Student: The target is a PilZ domain-containing protein from Oxalobacteraceae, and the binder is an antibody Fv.

Target sequence: MTDPRREHVRRLLQVDAYITDSHGQHPLTVQIIDIARMGVAFVSDRPMPTGAQFVLHFSFPGSAIRNEITLTVVHSAPIGTHGRYRNGARFLTISEDCAERIFEYVTTAPA

Starting design: VH: QITLKESGPTLVKPTQTLTLTCTVSGFSVSSYATHWIRQPPGKALEWLGVILLRGRKYYNAAFMSRLTITKDNSKNQVVLTMNNMDPVDTATYYCARMSMTMLALDYWGQGTLVTVSS VL: DIQMTQSPSSLSASVGDRVTITCKASQDIDDYLAWYQQKPGKAPKLLIYDATNRFTGVPDRFSGSGYGTDFTFTISSLQPEDIATYFCQQQDIASTTFGQGTKLEIK

The two are predicted to dock like this:
């Protein structure tokens, strides 16, 4: 067992999303794989530099509400075969409204 | 400056209904959750309930049958209504703001002492 | 329903001492835990959130640690102005639970 202050509890979330720069430009499609109260993991088709900042755009399944979160990449590693990268990121800027929606999602048990 | 202030009666007779108003400034009750907490003299803090940003409410099960929390976004106010008051309900009543990113009560009102006696 | 067991219930220490207060949750609450200071006749003030993060303006002699069920609050060098009751608090979307408090006195 490693450091106990590692991460919040994660809930699976498999949705298409995209990331942009801070100006809303240069969109890159990504696949979210799980989410926690203050962090997210996603798959990309290129490596994401550690410390890089992006704006994540996504909606929860069944919701029309678009969530926007500024994140920083804390880990990026290749997975499986070539061309895919698993990225861990933490949230830097998140609205109270969005934080409430994520907290509700991660604390509600999946069906 | 972020402030919260509780107002309402300081003396209530047994069986009467208590109504307290939390008036906030420096933020909107539509943008932060607001909690009600009480503290009987010399005792621990007791959570009563919360009203979330979009108006969803949760109550402490011990008080649920006689407790109502509402808000008025245009007046920037949150209202606590507690029915059938009893002398054991004598306490200081606080409203407090919750930040969802901290999951903590970052600003509190000064509190108002409510005494329940005949 | 989550129970928060705080210990000790009271504590007496000298200026300059290291003070440790613990809080135990009846079930895993991740790091969804805050610490508050309450001086007599005053509202509580937030000190620590997410188990380890100091709130704005809080002196660095105050710290928190823990994850899951076992949490610790530490004052590294007790000052006279630290006389207060200290509370831990767990926060869930639908409920909040406070510890019973630790009354801290200076000898």

What does the site look like?

Tutor: Much of it is a helical stretch of the target carrying acidic E96, D97, E100 and E104 alongside hydrophobic A99 and F103. Loops add residues including H8, R37 and I94. All structures and binding effects here are computed predictions, not laboratory measurements. Binder residues are marked heavy or light, unmarked residues belong to the target, and numbering is sequential along each chain.

Student: What happens in the first trial, heavy R54S?

Tutor: The predicted effect is positive. In CDR-H2, the arginine sits near another positive charge, R101. Serine instead hydrogen-bonds to E100 through both backbone and side chain, so it probably replaces repulsion with attraction. This becomes the working design, the reference for each trial until something improves on it.

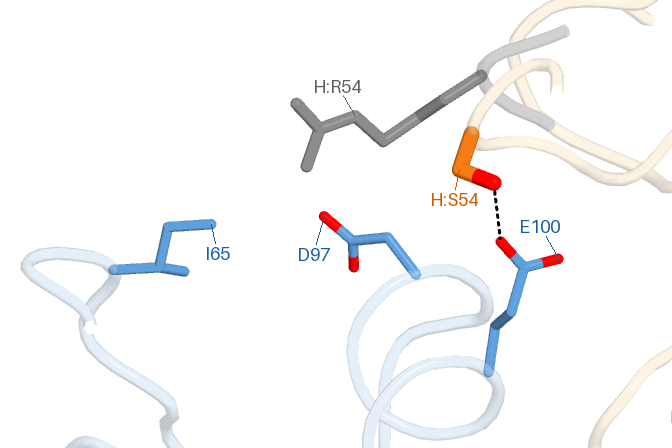
Heavy R54S, with the old side chain gray, the new one orange, and target I65, D97 and E100 blue. These views use one predicted model apiece and draw its polar contacts as dashes; the text counts only contacts that most of the models share.

Student: What about heavy S54T+L103K?

Tutor: The pair is predicted to diminish binding and is dropped. Threonine only grazes E100, losing serine's hydrogen bonds. The CDR-H3 lysine keeps leucine's contacts with R37 and F103 but puts a positive charge near R37. Heavy Y58 gains a hydrogen bond to E104, while other contacts with E96, R37 and H8 disappear. Neither mutation can be blamed alone.

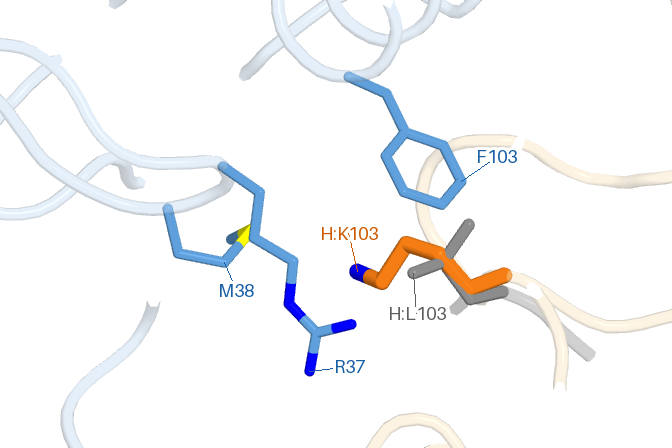
Heavy L103K beside target R37, M38 and F103.

Student: And light T52S?

Tutor: Predicted binding is essentially unchanged, so threonine stays. Neither side chain makes a lasting target contact from this CDR-L2 position.

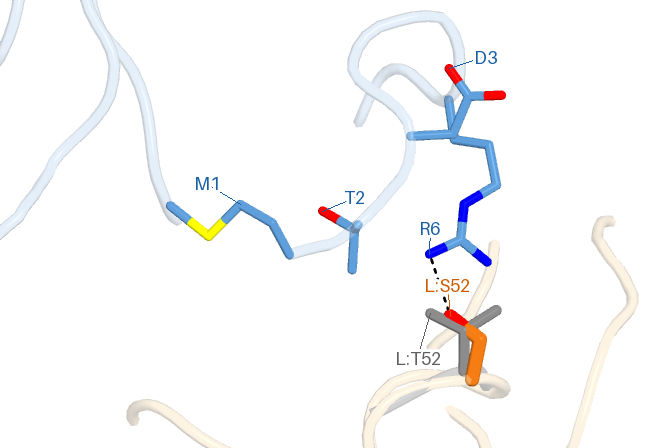
Light T52S with target M1, T2, D3 and R6.

Student: How does heavy L53N fare?

Tutor: Its predicted effect is neutral, and leucine is retained. This CDR-H2 leucine rests against E96, D97 and E100. Asparagine trades that packing for a hydrogen bond to D97 and keeps the backbone bond to E100, while heavy M100 loses touch with F103. The gains and losses may cancel.

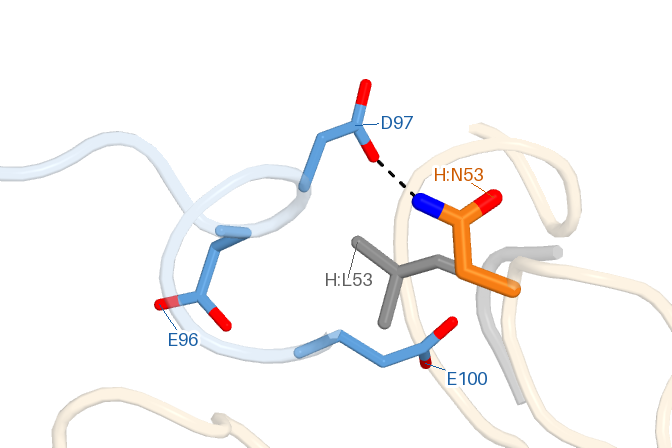
Heavy L53N near target E96, D97 and E100.

Student: What does light D30I do?

Tutor: It makes no clear difference to predicted binding and is not kept. In CDR-L1, aspartate merely brushes H8 and V9, and isoleucine just skims those and E7. Such marginal contact may explain why either chemistry is tolerated.

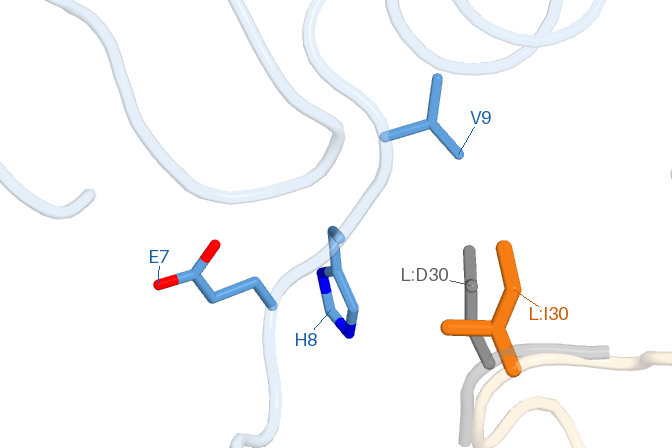
Light D30I alongside target E7, H8 and V9.

Student: And heavy M100H?

Tutor: It is predicted to destabilize the complex severely, so methionine stays. From CDR-H3, methionine lies against A99, E100 and F103 while its backbone hydrogen-bonds to E96. The histidine variant cannot be placed reliably on the target, leaving its contacts unknown. A rigid, polar ring may be a poor substitute for a long, flexible, hydrophobic chain.

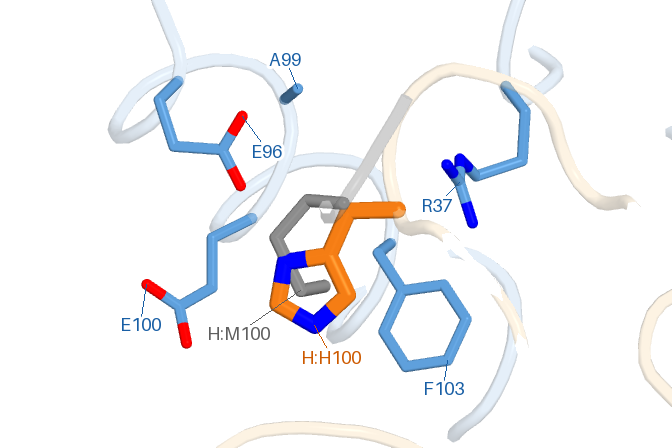
Heavy M100H among target R37, E96, A99, E100 and F103.

Student: What comes of light A94K?

Tutor: This mutation is predicted to boost binding and joins the working design. Neither alanine nor lysine touches the target consistently from this CDR-L3 position. Light Y67, in the framework, regains a contact with R5, but the contacts offer no clear explanation.

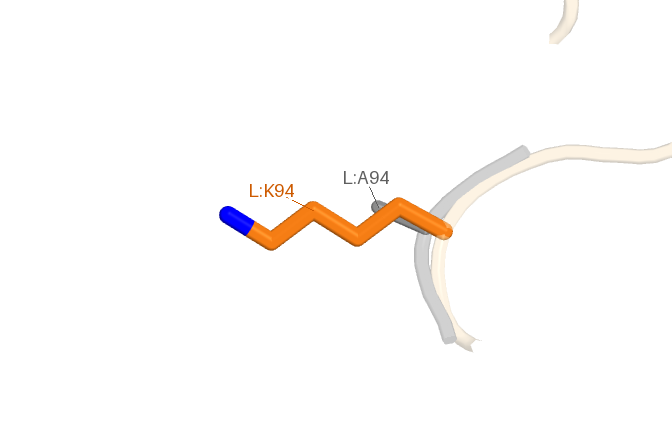
Light A94K, with no target residue close enough to draw.

Student: How about heavy L53K+S99R?

Tutor: The predicted effect is strongly negative, and both are discarded. Beforehand, leucine lies along E96, D97 and E100, and the CDR-H3 serine hydrogen-bonds to E96. Afterward, no trustworthy arrangement of the complex emerges. The long side chains may crowd this acidic patch despite their complementary charge, though their effects cannot be separated.

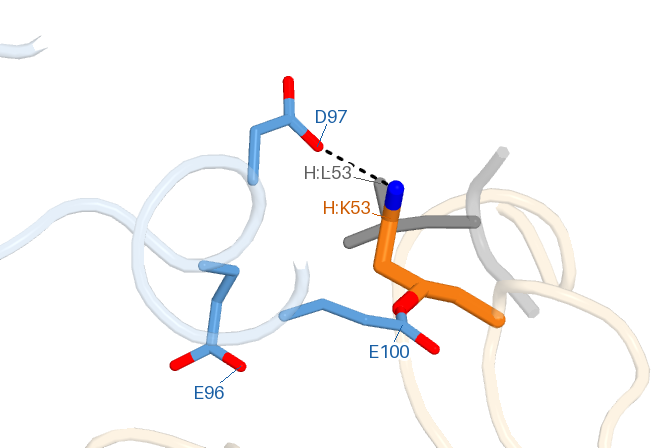
Heavy L53K with target E96, D97 and E100.

Student: And heavy S99F?

Tutor: It is predicted to diminish binding, so serine remains. Phenylalanine leans against E96 in place of serine's hydrogen bond, and heavy T101 loses its bond to E96 too. Elsewhere, the R5 contact goes and new ones form with E100, E104 and T108. E96 seems to prefer a small polar partner here.

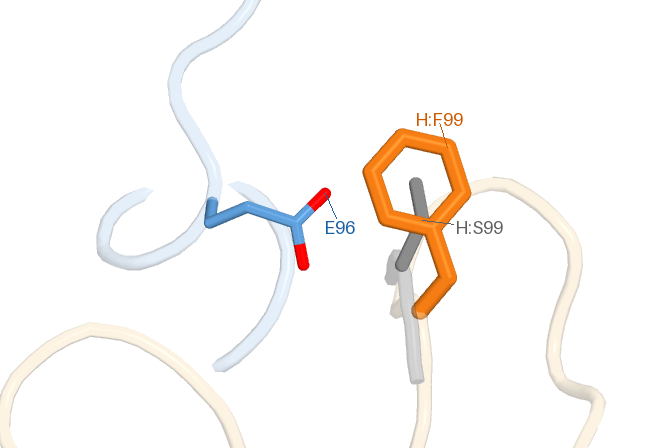
Heavy S99F next to target E96.

Student: What happens with light Y32E+I93P?

Tutor: Together they are predicted to stabilize the complex, and both enter the working design. The CDR-L1 tyrosine touches H8, R37 and F103; glutamate keeps H8, gives up F103 and forms a salt bridge with R37. In CDR-L3, proline retains isoleucine's contact with F103 but not E104. Light K94 now reaches F103 and hydrogen-bonds to the backbone and side chain of T107. Charge pairing and a reshaped loop may both help, but neither mutation is tested alone.

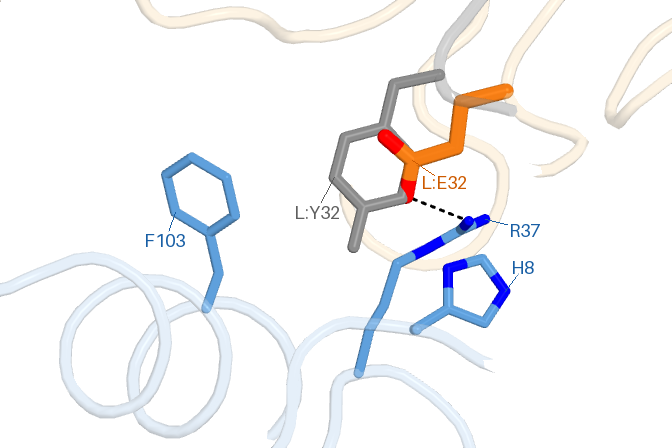
Light Y32E beside target H8, R37 and F103.

Student: What about heavy M100V?

Tutor: The predicted effect is negative, and valine is rejected. It preserves the backbone bond to E96 and the contacts with A99 and E100, but loses F103. Although hydrophobic, it is probably too short to span the patch methionine covers.

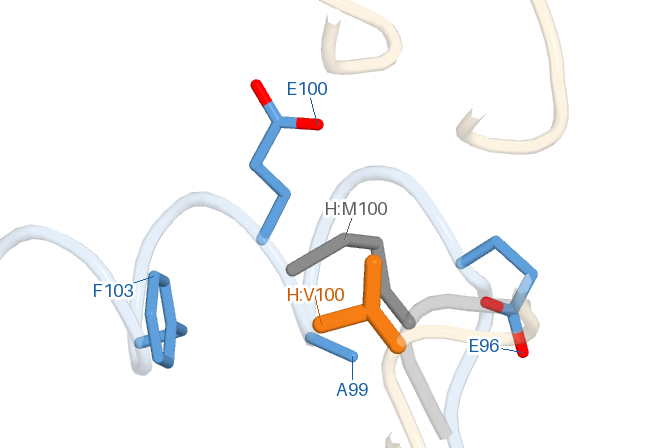
Heavy M100V with target E96, A99, E100 and F103.

Student: And heavy S31K?

Tutor: Predicted binding stays about level, so the working design is unchanged. The CDR-H1 serine hardly reaches E96, whereas lysine forms a salt bridge with D97. The cost of shedding water and restraining a flexible side chain may offset that attraction.

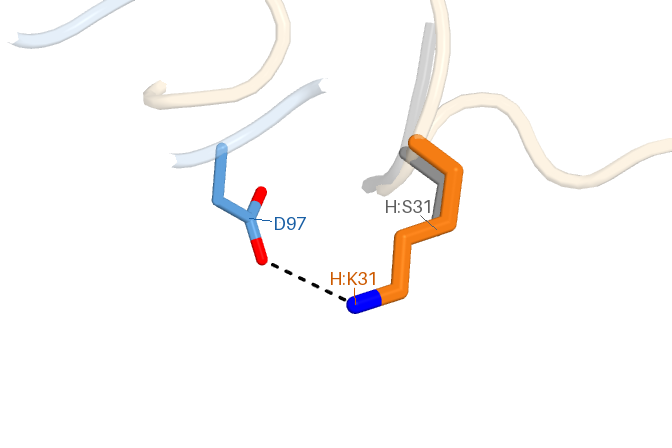
Heavy S31K near target D97.

Student: How does heavy T101I turn out?

Tutor: It is predicted to boost binding and is carried forward. In CDR-H3, threonine's hydrogen bond to E96 gives way to isoleucine nestling against I94 and E96. The backbones of heavy I101 and heavy M102 also gain hydrogen bonds to R37. Hydrophobic packing plausibly seats the loop well enough to outweigh the lost polar contact.

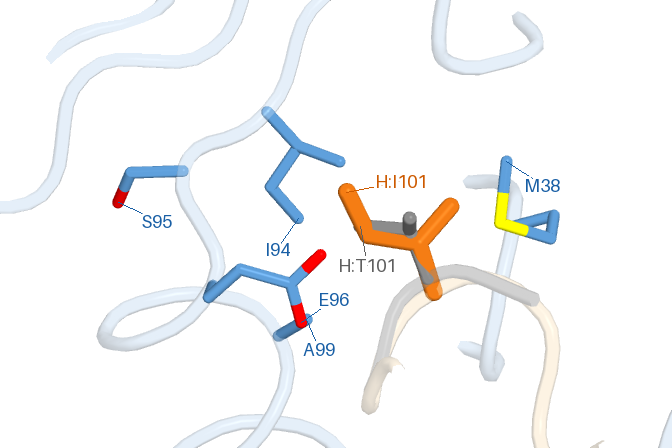
Heavy T101I among target M38, I94, S95, E96 and A99.

Student: What does heavy L103R do?

Tutor: No appreciable change in binding is predicted, and leucine stays. Leucine at this stage touches R37; arginine touches both R37 and F103, while bringing its charge close to R37. Added packing may balance repulsion. A positive charge is thus tolerable here, which cautions against blaming charge alone in the earlier lysine trial.

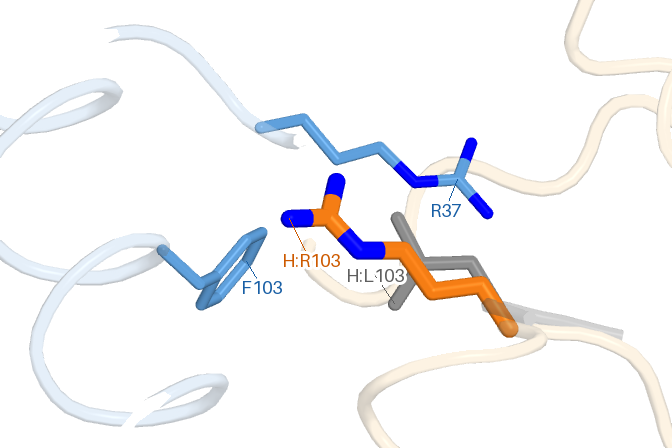
Heavy L103R beside target R37 and F103.

Student: And light K94L?

Tutor: It is predicted to destabilize the complex, so lysine is kept. Leucine still meets F103, but the hydrogen bonds to T107 vanish, as does the one between heavy Y58 and E104. Lysine likely suits this spot because it combines a hydrocarbon stem with a hydrogen-bonding tip.

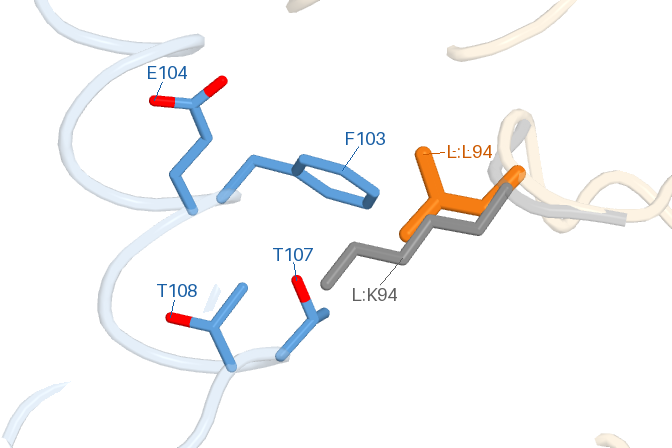
Light K94L with target F103, E104, T107 and T108.

Student: What about light P93W?

Tutor: The predicted effect is sharply negative, and proline remains. Proline touches only F103, while tryptophan also reaches E104 and T107, and heavy L103 picks up F103. However, light K94 loses F103 and its bond to the T107 backbone, and heavy M102 loses its backbone bond to R37. The bulky ring probably displaces more valuable interactions than it adds.

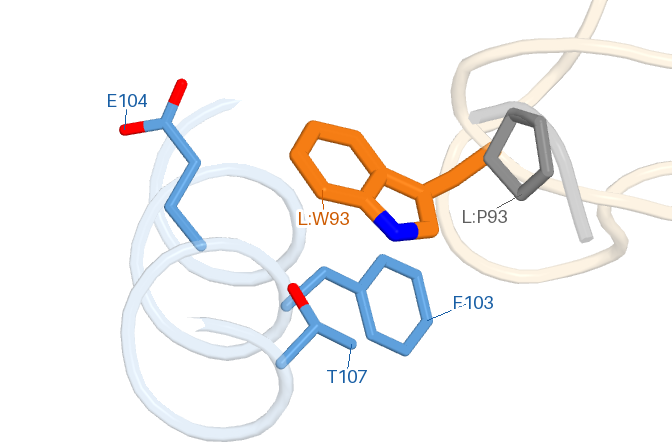
Light P93W near target F103, E104 and T107.

Student: Which design ranks best overall?

Tutor: The one carrying heavy R54S+T101I and light Y32E+I93P+A94K. It is predicted to bind far better than the starting design, with a confidently modelled interface.

Final design: VH: QITLKESGPTLVKPTQTLTLTCTVSGFSVSSYATHWIRQPPGKALEWLGVILLSGRKYYNAAFMSRLTITKDNSKNQVVLTMNNMDPVDTATYYCARMSMIMLALDYWGQGTLVTVSS VL: DIQMTQSPSSLSASVGDRVTITCKASQDIDDELAWYQQKPGKAPKLLIYDATNRFTGVPDRFSGSGYGTDFTFTISSLQPEDIATYFCQQQDPKSTTFGQGTKLEIK

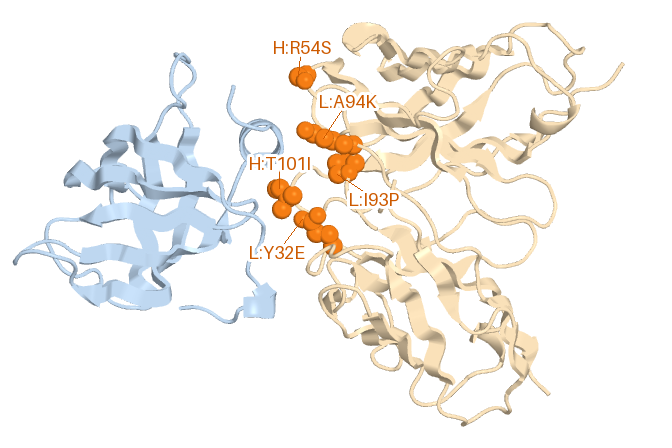
The whole final complex, with the target pale blue, the binder pale orange, and side chains differing from the start as orange spheres.

Student: So what does this target want from a binder?

Tutor: Along the acidic helix, the predictions favor small hydrogen-bonding residues: heavy S54 for E100 and heavy S99 for E96. Beside them they favor well-fitted hydrophobic side chains, with heavy M100 reaching F103 and heavy I101 against I94. Light E32 and light P93 are favored as a pair, the glutamate joining light D50 around R37, while light K94 supplies hydrogen bonds to T107. Heavy R56 forms a salt bridge with E104, though no trial varies it.

The predictions argue against arginine at heavy 54, bulky rings at heavy 99 or light 93, histidine or valine at heavy 100, and removing the polar tip at light 94. An added contact or opposite charge is no guarantee of better predicted binding, especially if neighboring interactions are lost to make room.